# Tuning a nanobody against an HTH crp-type protein

The surface this nanobody covers centers on a helix that mixes charged and hydrophobic side chains, flanked by loops and a small part of another helix. It belongs to an HTH crp-type domain-containing protein from Streptomycetaceae.

Target sequence: MMLYSSTALWSILPDLDLPPATMRVLARLQSVQQPGGLIVESQVDMAGALGLSQVTVSRSMRTLRERNLVIGPRGAKRLHPLIAGYASSEDYERAAIEAVRRDDIPDITVPLYVQPPPRVGHAPPLSAVS

Starting nanobody: QVQLAETGGGLVQPGGARTLSCAASESISDFLAVGWYRQAPGKPRELVAEITRSFRTEYGDSLKGRFTISRDNAANTVNLQMNNLAPEDTALYYCNAALPRGFRLRRYWGQGTQVTVSS

Predicted complex (target, then binder):
Amino acid sequence: MMLYSSTALWSILPDLDLPPATMRVLARLQSVQQPGGLIVESQVDMAGALGLSQVTVSRSMRTLRERNLVIGPRGAKRLHPLIAGYASSEDYERAAIEAVRRDDIPDITVPLYVQPPPRVGHAPPLSAVS
Amino acid sequence: QVQLAETGGGLVQPGGARTLSCAASESISDFLAVGWYRQAPGKPRELVAEITRSFRTEYGDSLKGRFTISRDNAANTVNLQMNNLAPEDTALYYCNAALPRGFRLRRYWGQGTQVTVSS
């Protein structure tokens, strides 16, 4: 089934700074989602499909939930409305408007980046806060 | 930051008509939805009318047929035509826009314009 999605995921992806396994899990969720971002595949099946351990998948899902890329209660988890797929662009509009009206959908979060202070003629410090 | 500016409020006699207009600081063609809410003293803010990017409309339950929303992407305005106004329609009317903004779904509000229907 073909799903409509906005380009929002691609516009924010560089700033998400996700670990490689977490990126693979996110990509899997995008490919197997039911309309509206509904996640029905088990972590066991996801691990098998990706060739990852169940611990790695569980850790990856925790990261996605911490960033609000995956939201919702246990048993009804879904991709954030900004990045979910829909049967039509009208369905995306309806879901996004409803999310705004309810004001109960958390923002997607990104790691903080602190740029090292500039200095004359030298490479930046090795340490960075993320 | 989206800025929304309402015009067209004022005093109206019962049975009268009035058009509210909302101008936006950004292109409304990029908004997922834009429309009007109202709030009477002591009451919660309620939807009056909303029009989506695909031009689908939604109206408050008791307002359909009397109020008409339209948007003009070229003029960058959203208009609310209100007919057969009654004292119950007295309220502060707000323009509202919804759009994605970076990592967030955001809602923006205007300052509001007062419509007063005197009996």

All structures and outcomes here are computed predictions, untested in the lab. Numbering runs sequentially along each chain, without an antibody scheme. Each round mutates the reference, meaning the best nanobody so far.

## Round 1: E50R

In the binder's CDR2, E50 forms a salt bridge with target R101. Arginine here is predicted to be severely damaging and is discarded. No reliable binding pose emerges, probably because an attractive pair becomes two repelling positive charges.

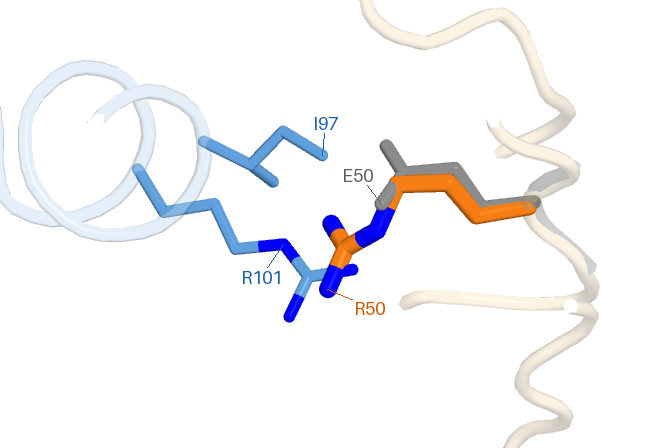
E50R laid onto the earlier pose, with the old side chain gray, the new one orange, and target I97 and R101 blue. Dashes in these pictures mark polar contacts in a single prediction; a bond that most other predictions lack is treated as absent in the text.

## Round 2: R104D

R104, in CDR3, rests against target D107 and pairs with its charge. The aspartate variant is expected to be a far weaker binder and is dropped. It cannot be placed with confidence, plausibly because the two acids repel.

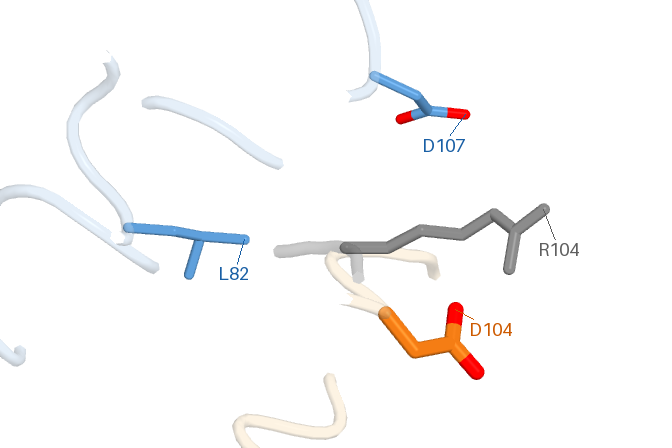
R104D beside target L82 and D107.

## Round 3: F103L

Binder F103 touches target I12, D15, I108 and V110, with a backbone hydrogen bond to I108. Leucine is predicted to be tolerated, leaving the reference unchanged. It keeps all but the D15 contact, though binder L105 loses target A96. An aromatic ring seems dispensable on this greasy patch.

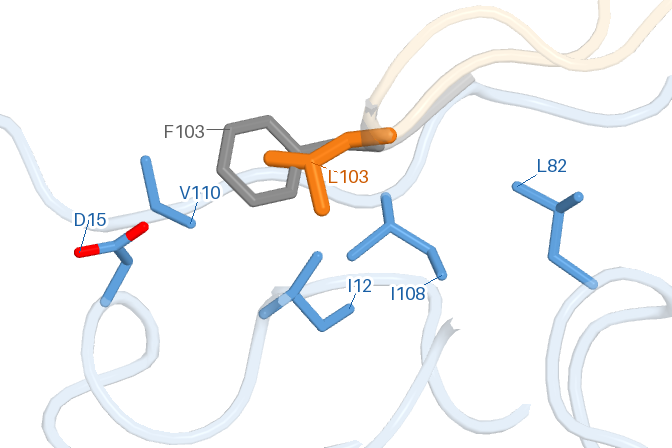
F103L among target I12, D15, I108 and V110.

## Round 4: R107K

Binder R107 lies against target V100 and the similarly charged R101. Lysine is expected to leave affinity about the same, so arginine stays. The V100 contact survives, but the pose shifts, breaking binder R53's salt bridge and F103's backbone hydrogen bond. Less repulsion from R101 may offset those losses.

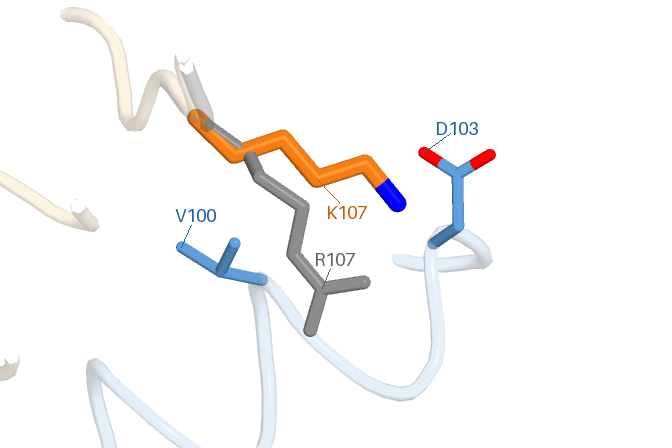
R107K near target V100 and D103, with the old binder laid onto the new pose.

## Round 5: R53G

R53, in CDR2, makes a salt bridge to target E93. Removing its side chain is predicted to be advantageous, and R53G enters the reference. Glycine hydrogen-bonds to E93 through its backbone, while binder L32 gains target A96. Its flexibility may let the loop settle closer to the helix.

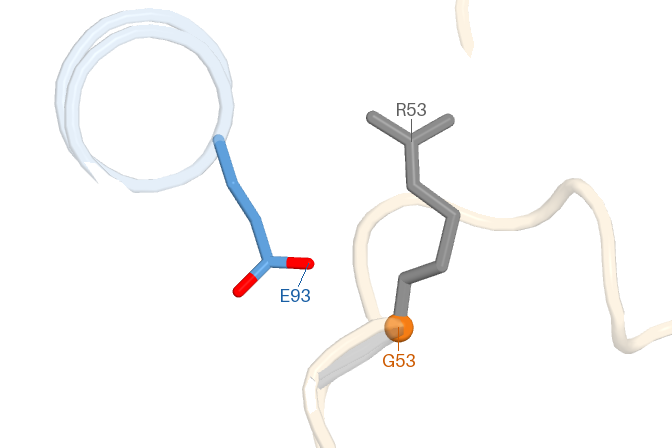
R53G at target E93, with the old binder laid onto the new pose.

## Round 6: G53V+F103I

Binder G53 offers its backbone to target E93, while F103 now contacts target I12, V110 and Y113. The pair is expected to reduce affinity sharply and is rejected. V53 presses against E93 without the hydrogen bond, and I103 trades Y113 for target I108. Covering an acid with a hydrophobic group could be costly, but either mutation may contribute.

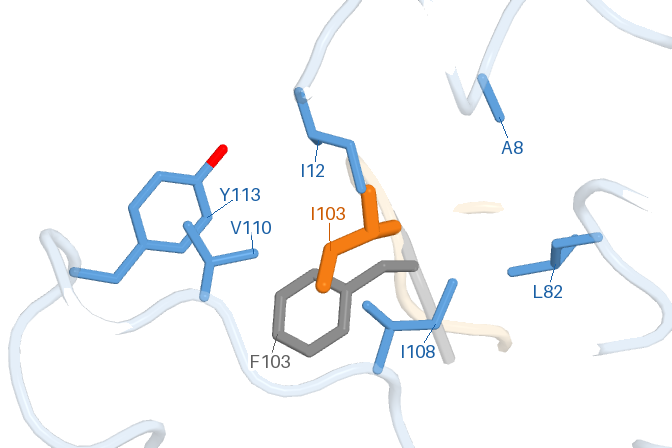
F103I with target I12, I108, V110 and Y113.

## Round 7: E50K

Lysine replaces binder E50, the partner of target R101. A much weaker binder is expected, so glutamate remains. As with arginine, no convincing pose appears, suggesting that a positive charge is the problem whatever its shape.

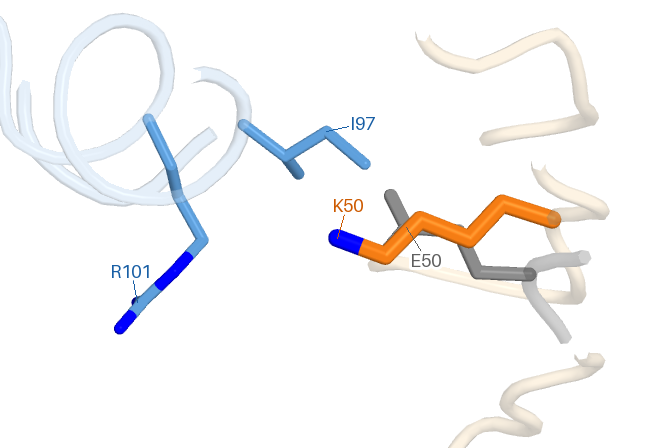
E50K beside target I97 and R101.

## Round 8: L32P

L32, in CDR1, sits against target Y92, A96 and I97. Proline is predicted to be highly damaging and is not kept. The complex has no dependable pose. Proline lacks both leucine's reach and a backbone NH, so it may sacrifice packing and distort the loop.

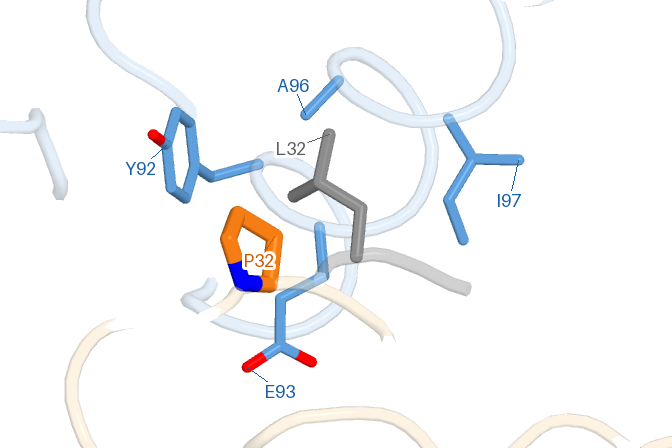
L32P facing target Y92, E93, A96 and I97.

## Round 9: F55G+A98K

Binder F55 has no lasting target contact, and A98 touches target V100. Together the mutations are expected to enhance affinity, and both carry forward. K98 keeps the V100 contact despite lying near positive target R101. Binder R107 leaves R101's vicinity and forms a salt bridge with target D103. That pairing may explain the gain, though neither mutation can be credited alone.

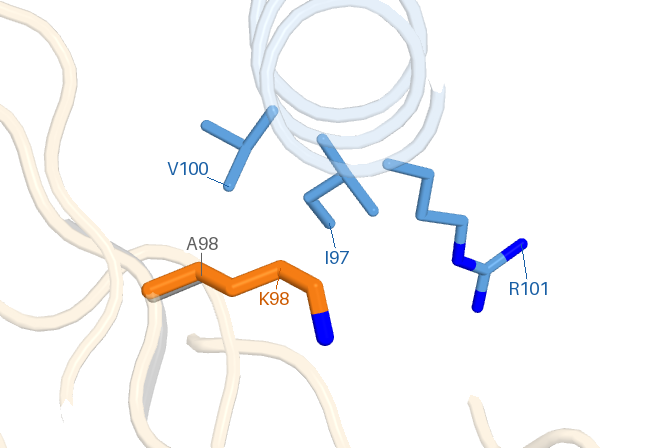
A98K with target I97, V100 and R101.

## Round 10: G102N

Binder G102 only grazes target I12 and L82. The prediction is that asparagine is tolerated, and the reference stands. It brushes target Y113 and Q115, while binder F103 exchanges target I108 and V110 for S11. Position 102 seems peripheral to the interface.

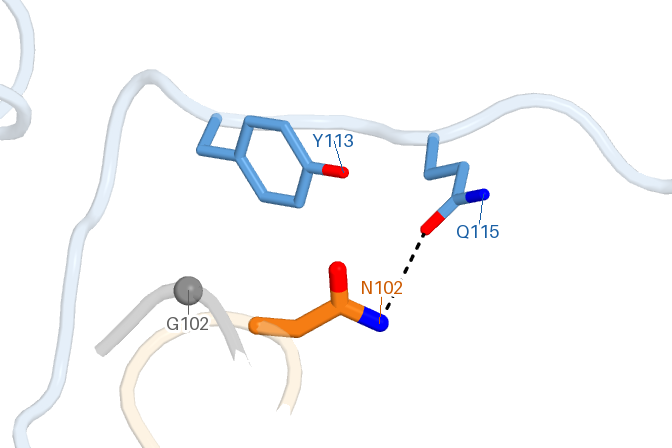
G102N near target Y113 and Q115.

## Round 11: R106Y

Binder R106 forms a salt bridge with target D107. Little change in affinity is expected from tyrosine, which is not adopted. It loses the bridge and merely skims target V100, but binder R107 gains a hydrogen bond to that valine's backbone, perhaps compensating.

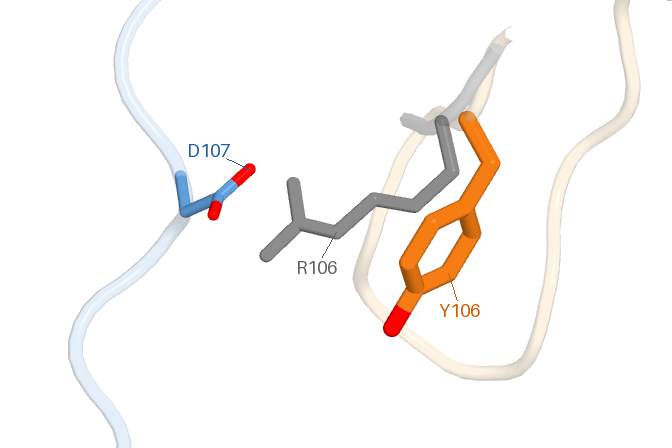
R106Y beside target D107.

## Round 12: K98Y

Binder K98 leans on target V100, close to R101. Tyrosine is predicted to be damaging, so lysine stays. The ring contacts target I97, V100 and R101, and its hydroxyl hydrogen-bonds to R101. However, binder L32 loses target A96 and I97, and binder T52 loses packing against E93. The added bulk may win local contacts by unseating the other loops.

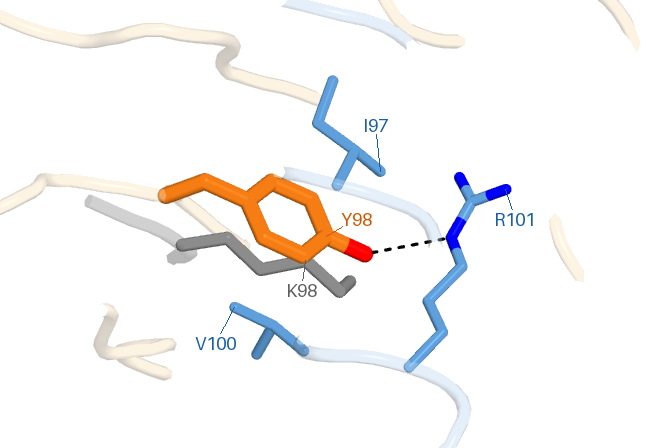
K98Y against target I97, V100 and R101.

## Round 13: F103I+L105F

In this reference, F103 covers target I12, I108 and V110, and L105 covers target L82 and V100. The double mutant is expected to be a weaker binder and is set aside. I103 keeps the same partners, while F105 adds target H80, P81, A96 and A99. These contacts do not explain the decline.

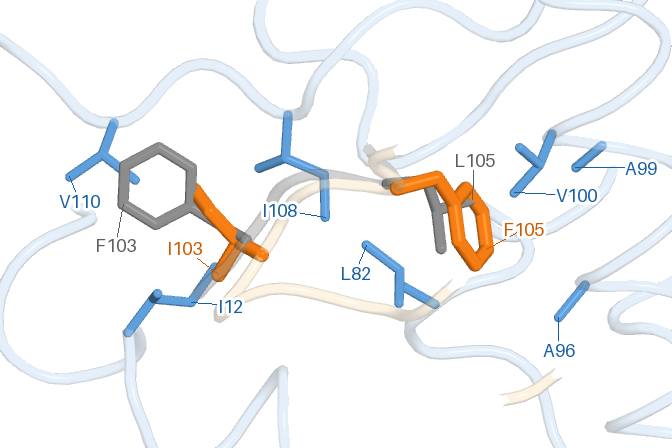
F103I+L105F among target I12, L82, A96, A99, V100, I108 and V110.

## Round 14: T52S

Binder T52 hydrogen-bonds to target E93 and nestles against both E93 and I97. Serine is expected to enhance affinity and joins the reference. It retains the E93 interactions but releases I97, while binder F103 moves from target I108 to Y113. Shedding a methyl group may let the hydroxyl sit more comfortably.

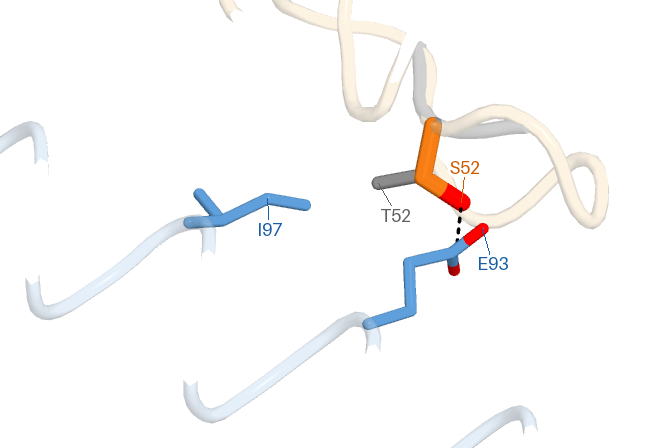
T52S near target E93 and I97, with the old binder laid onto the new pose.

## Round 15: F103I

Binder F103, now on target I12, V110 and Y113, becomes isoleucine with no accompanying mutation. This is predicted to be damaging, and phenylalanine is retained. I103 reaches only target I12 and I108, although binder R104 regains its salt bridge to D107. Since leucine was tolerated in an earlier reference, the trouble may be isoleucine's branching next to the backbone.

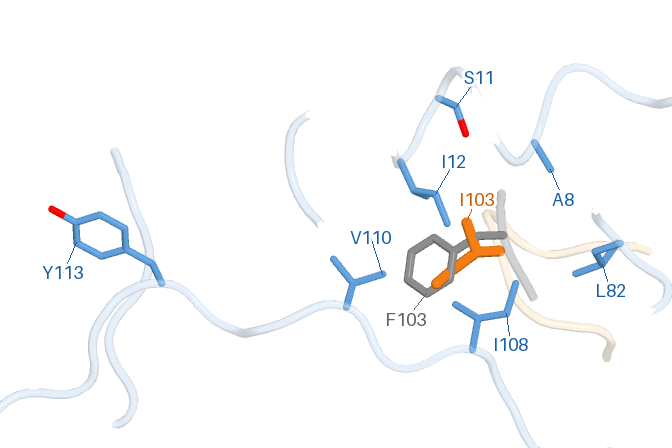
F103I amid target I12, I108, V110 and Y113.

## Round 16: P100V+F103W

Binder P100 scarcely reaches target L82 and Y92, while F103 lies on target I12, V110 and Y113. This variant is expected to be a stronger binder and becomes the reference. The new valine packs against L82, and tryptophan keeps phenylalanine's partners. Binder L105 gains target I105, though L32 loses target Y92 and I97. Fuller hydrophobic coverage by CDR3 is a plausible reason, but the mutations' separate effects are unknown.

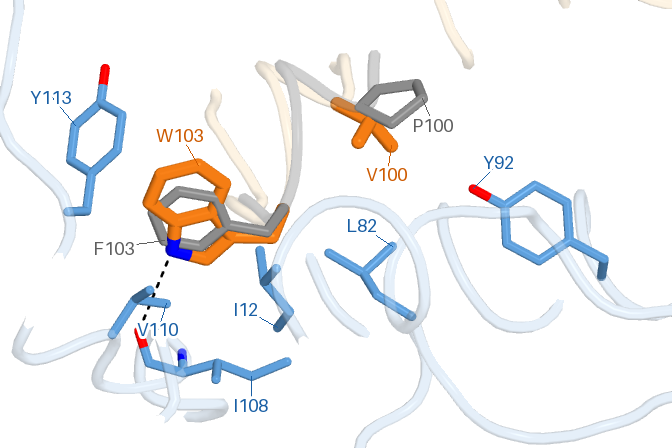
P100V+F103W with target I12, L82, Y92, V110 and Y113.

## Round 17: A33V+R106M

Binder A33 contacts target I97, and R106 pairs with target D107. The combination is expected to reduce affinity greatly and is discarded. V33 still meets I97, while M106 gives up the salt bridge and hardly reaches target V100. Binder S52 and R107 lose packing against target E93 and D103, respectively. Because R106Y lost the same bridge harmlessly, crowding at position 33 is a suspect, though an unproven one.

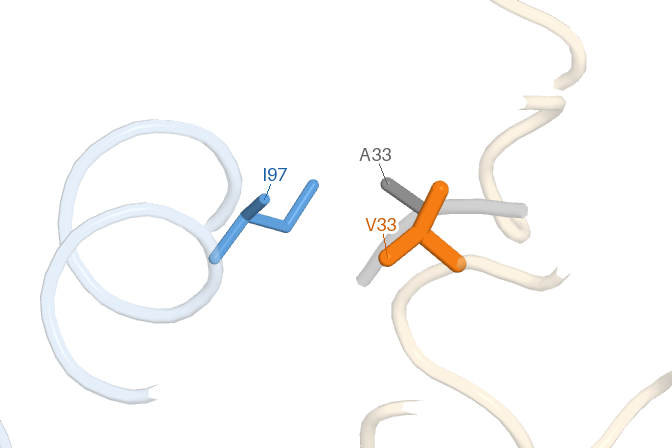
A33V beside target I97.

## The final design

The best design comes from round 16 and carries T52S+R53G+F55G+A98K+P100V+F103W. It has a confidently modelled interface and is expected to be a far stronger binder than the starting nanobody.

Final sequence: QVQLAETGGGLVQPGGARTLSCAASESISDFLAVGWYRQAPGKPRELVAEISGSGRTEYGDSLKGRFTISRDNAANTVNLQMNNLAPEDTALYYCNAKLVRGWRLRRYWGQGTQVTVSS

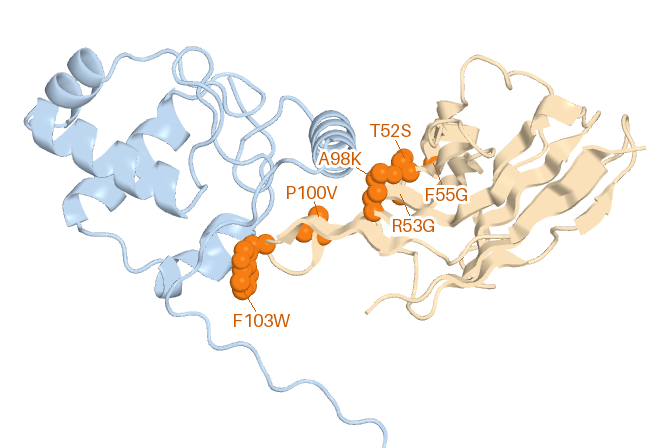
The final complex, with the target pale blue, the binder pale orange, and side chains that differ from the start as orange spheres.

## What this target wants

The predictions favor complementary charges. Binder E50 and E58 face target R101, binder R104 and R106 face target D107, and binder R107 reaches target D103. Avoid charge reversal at binder positions 50 and 104. Positions 106 and 107 seem more forgiving, accepting tyrosine and lysine, respectively.

Around target E93, the models prefer small residues that donate hydrogen bonds through hydroxyls or backbone, as binder S52, G53 and S54 do.

Hydrophobic packing supplies much of the rest. Binder W103 covers target I12, V110 and Y113, binder V100 and L105 meet target L82, and binder L32 and A33 sit on the central helix beside K98. The predictions argue against proline at 32, tyrosine at 98 and isoleucine at 103. Valine at 33 or 53 and phenylalanine at 105 also deserve caution, although each was tried only in a pair. On this surface, a bulkier side chain can add contacts while the design's predicted binding weakens.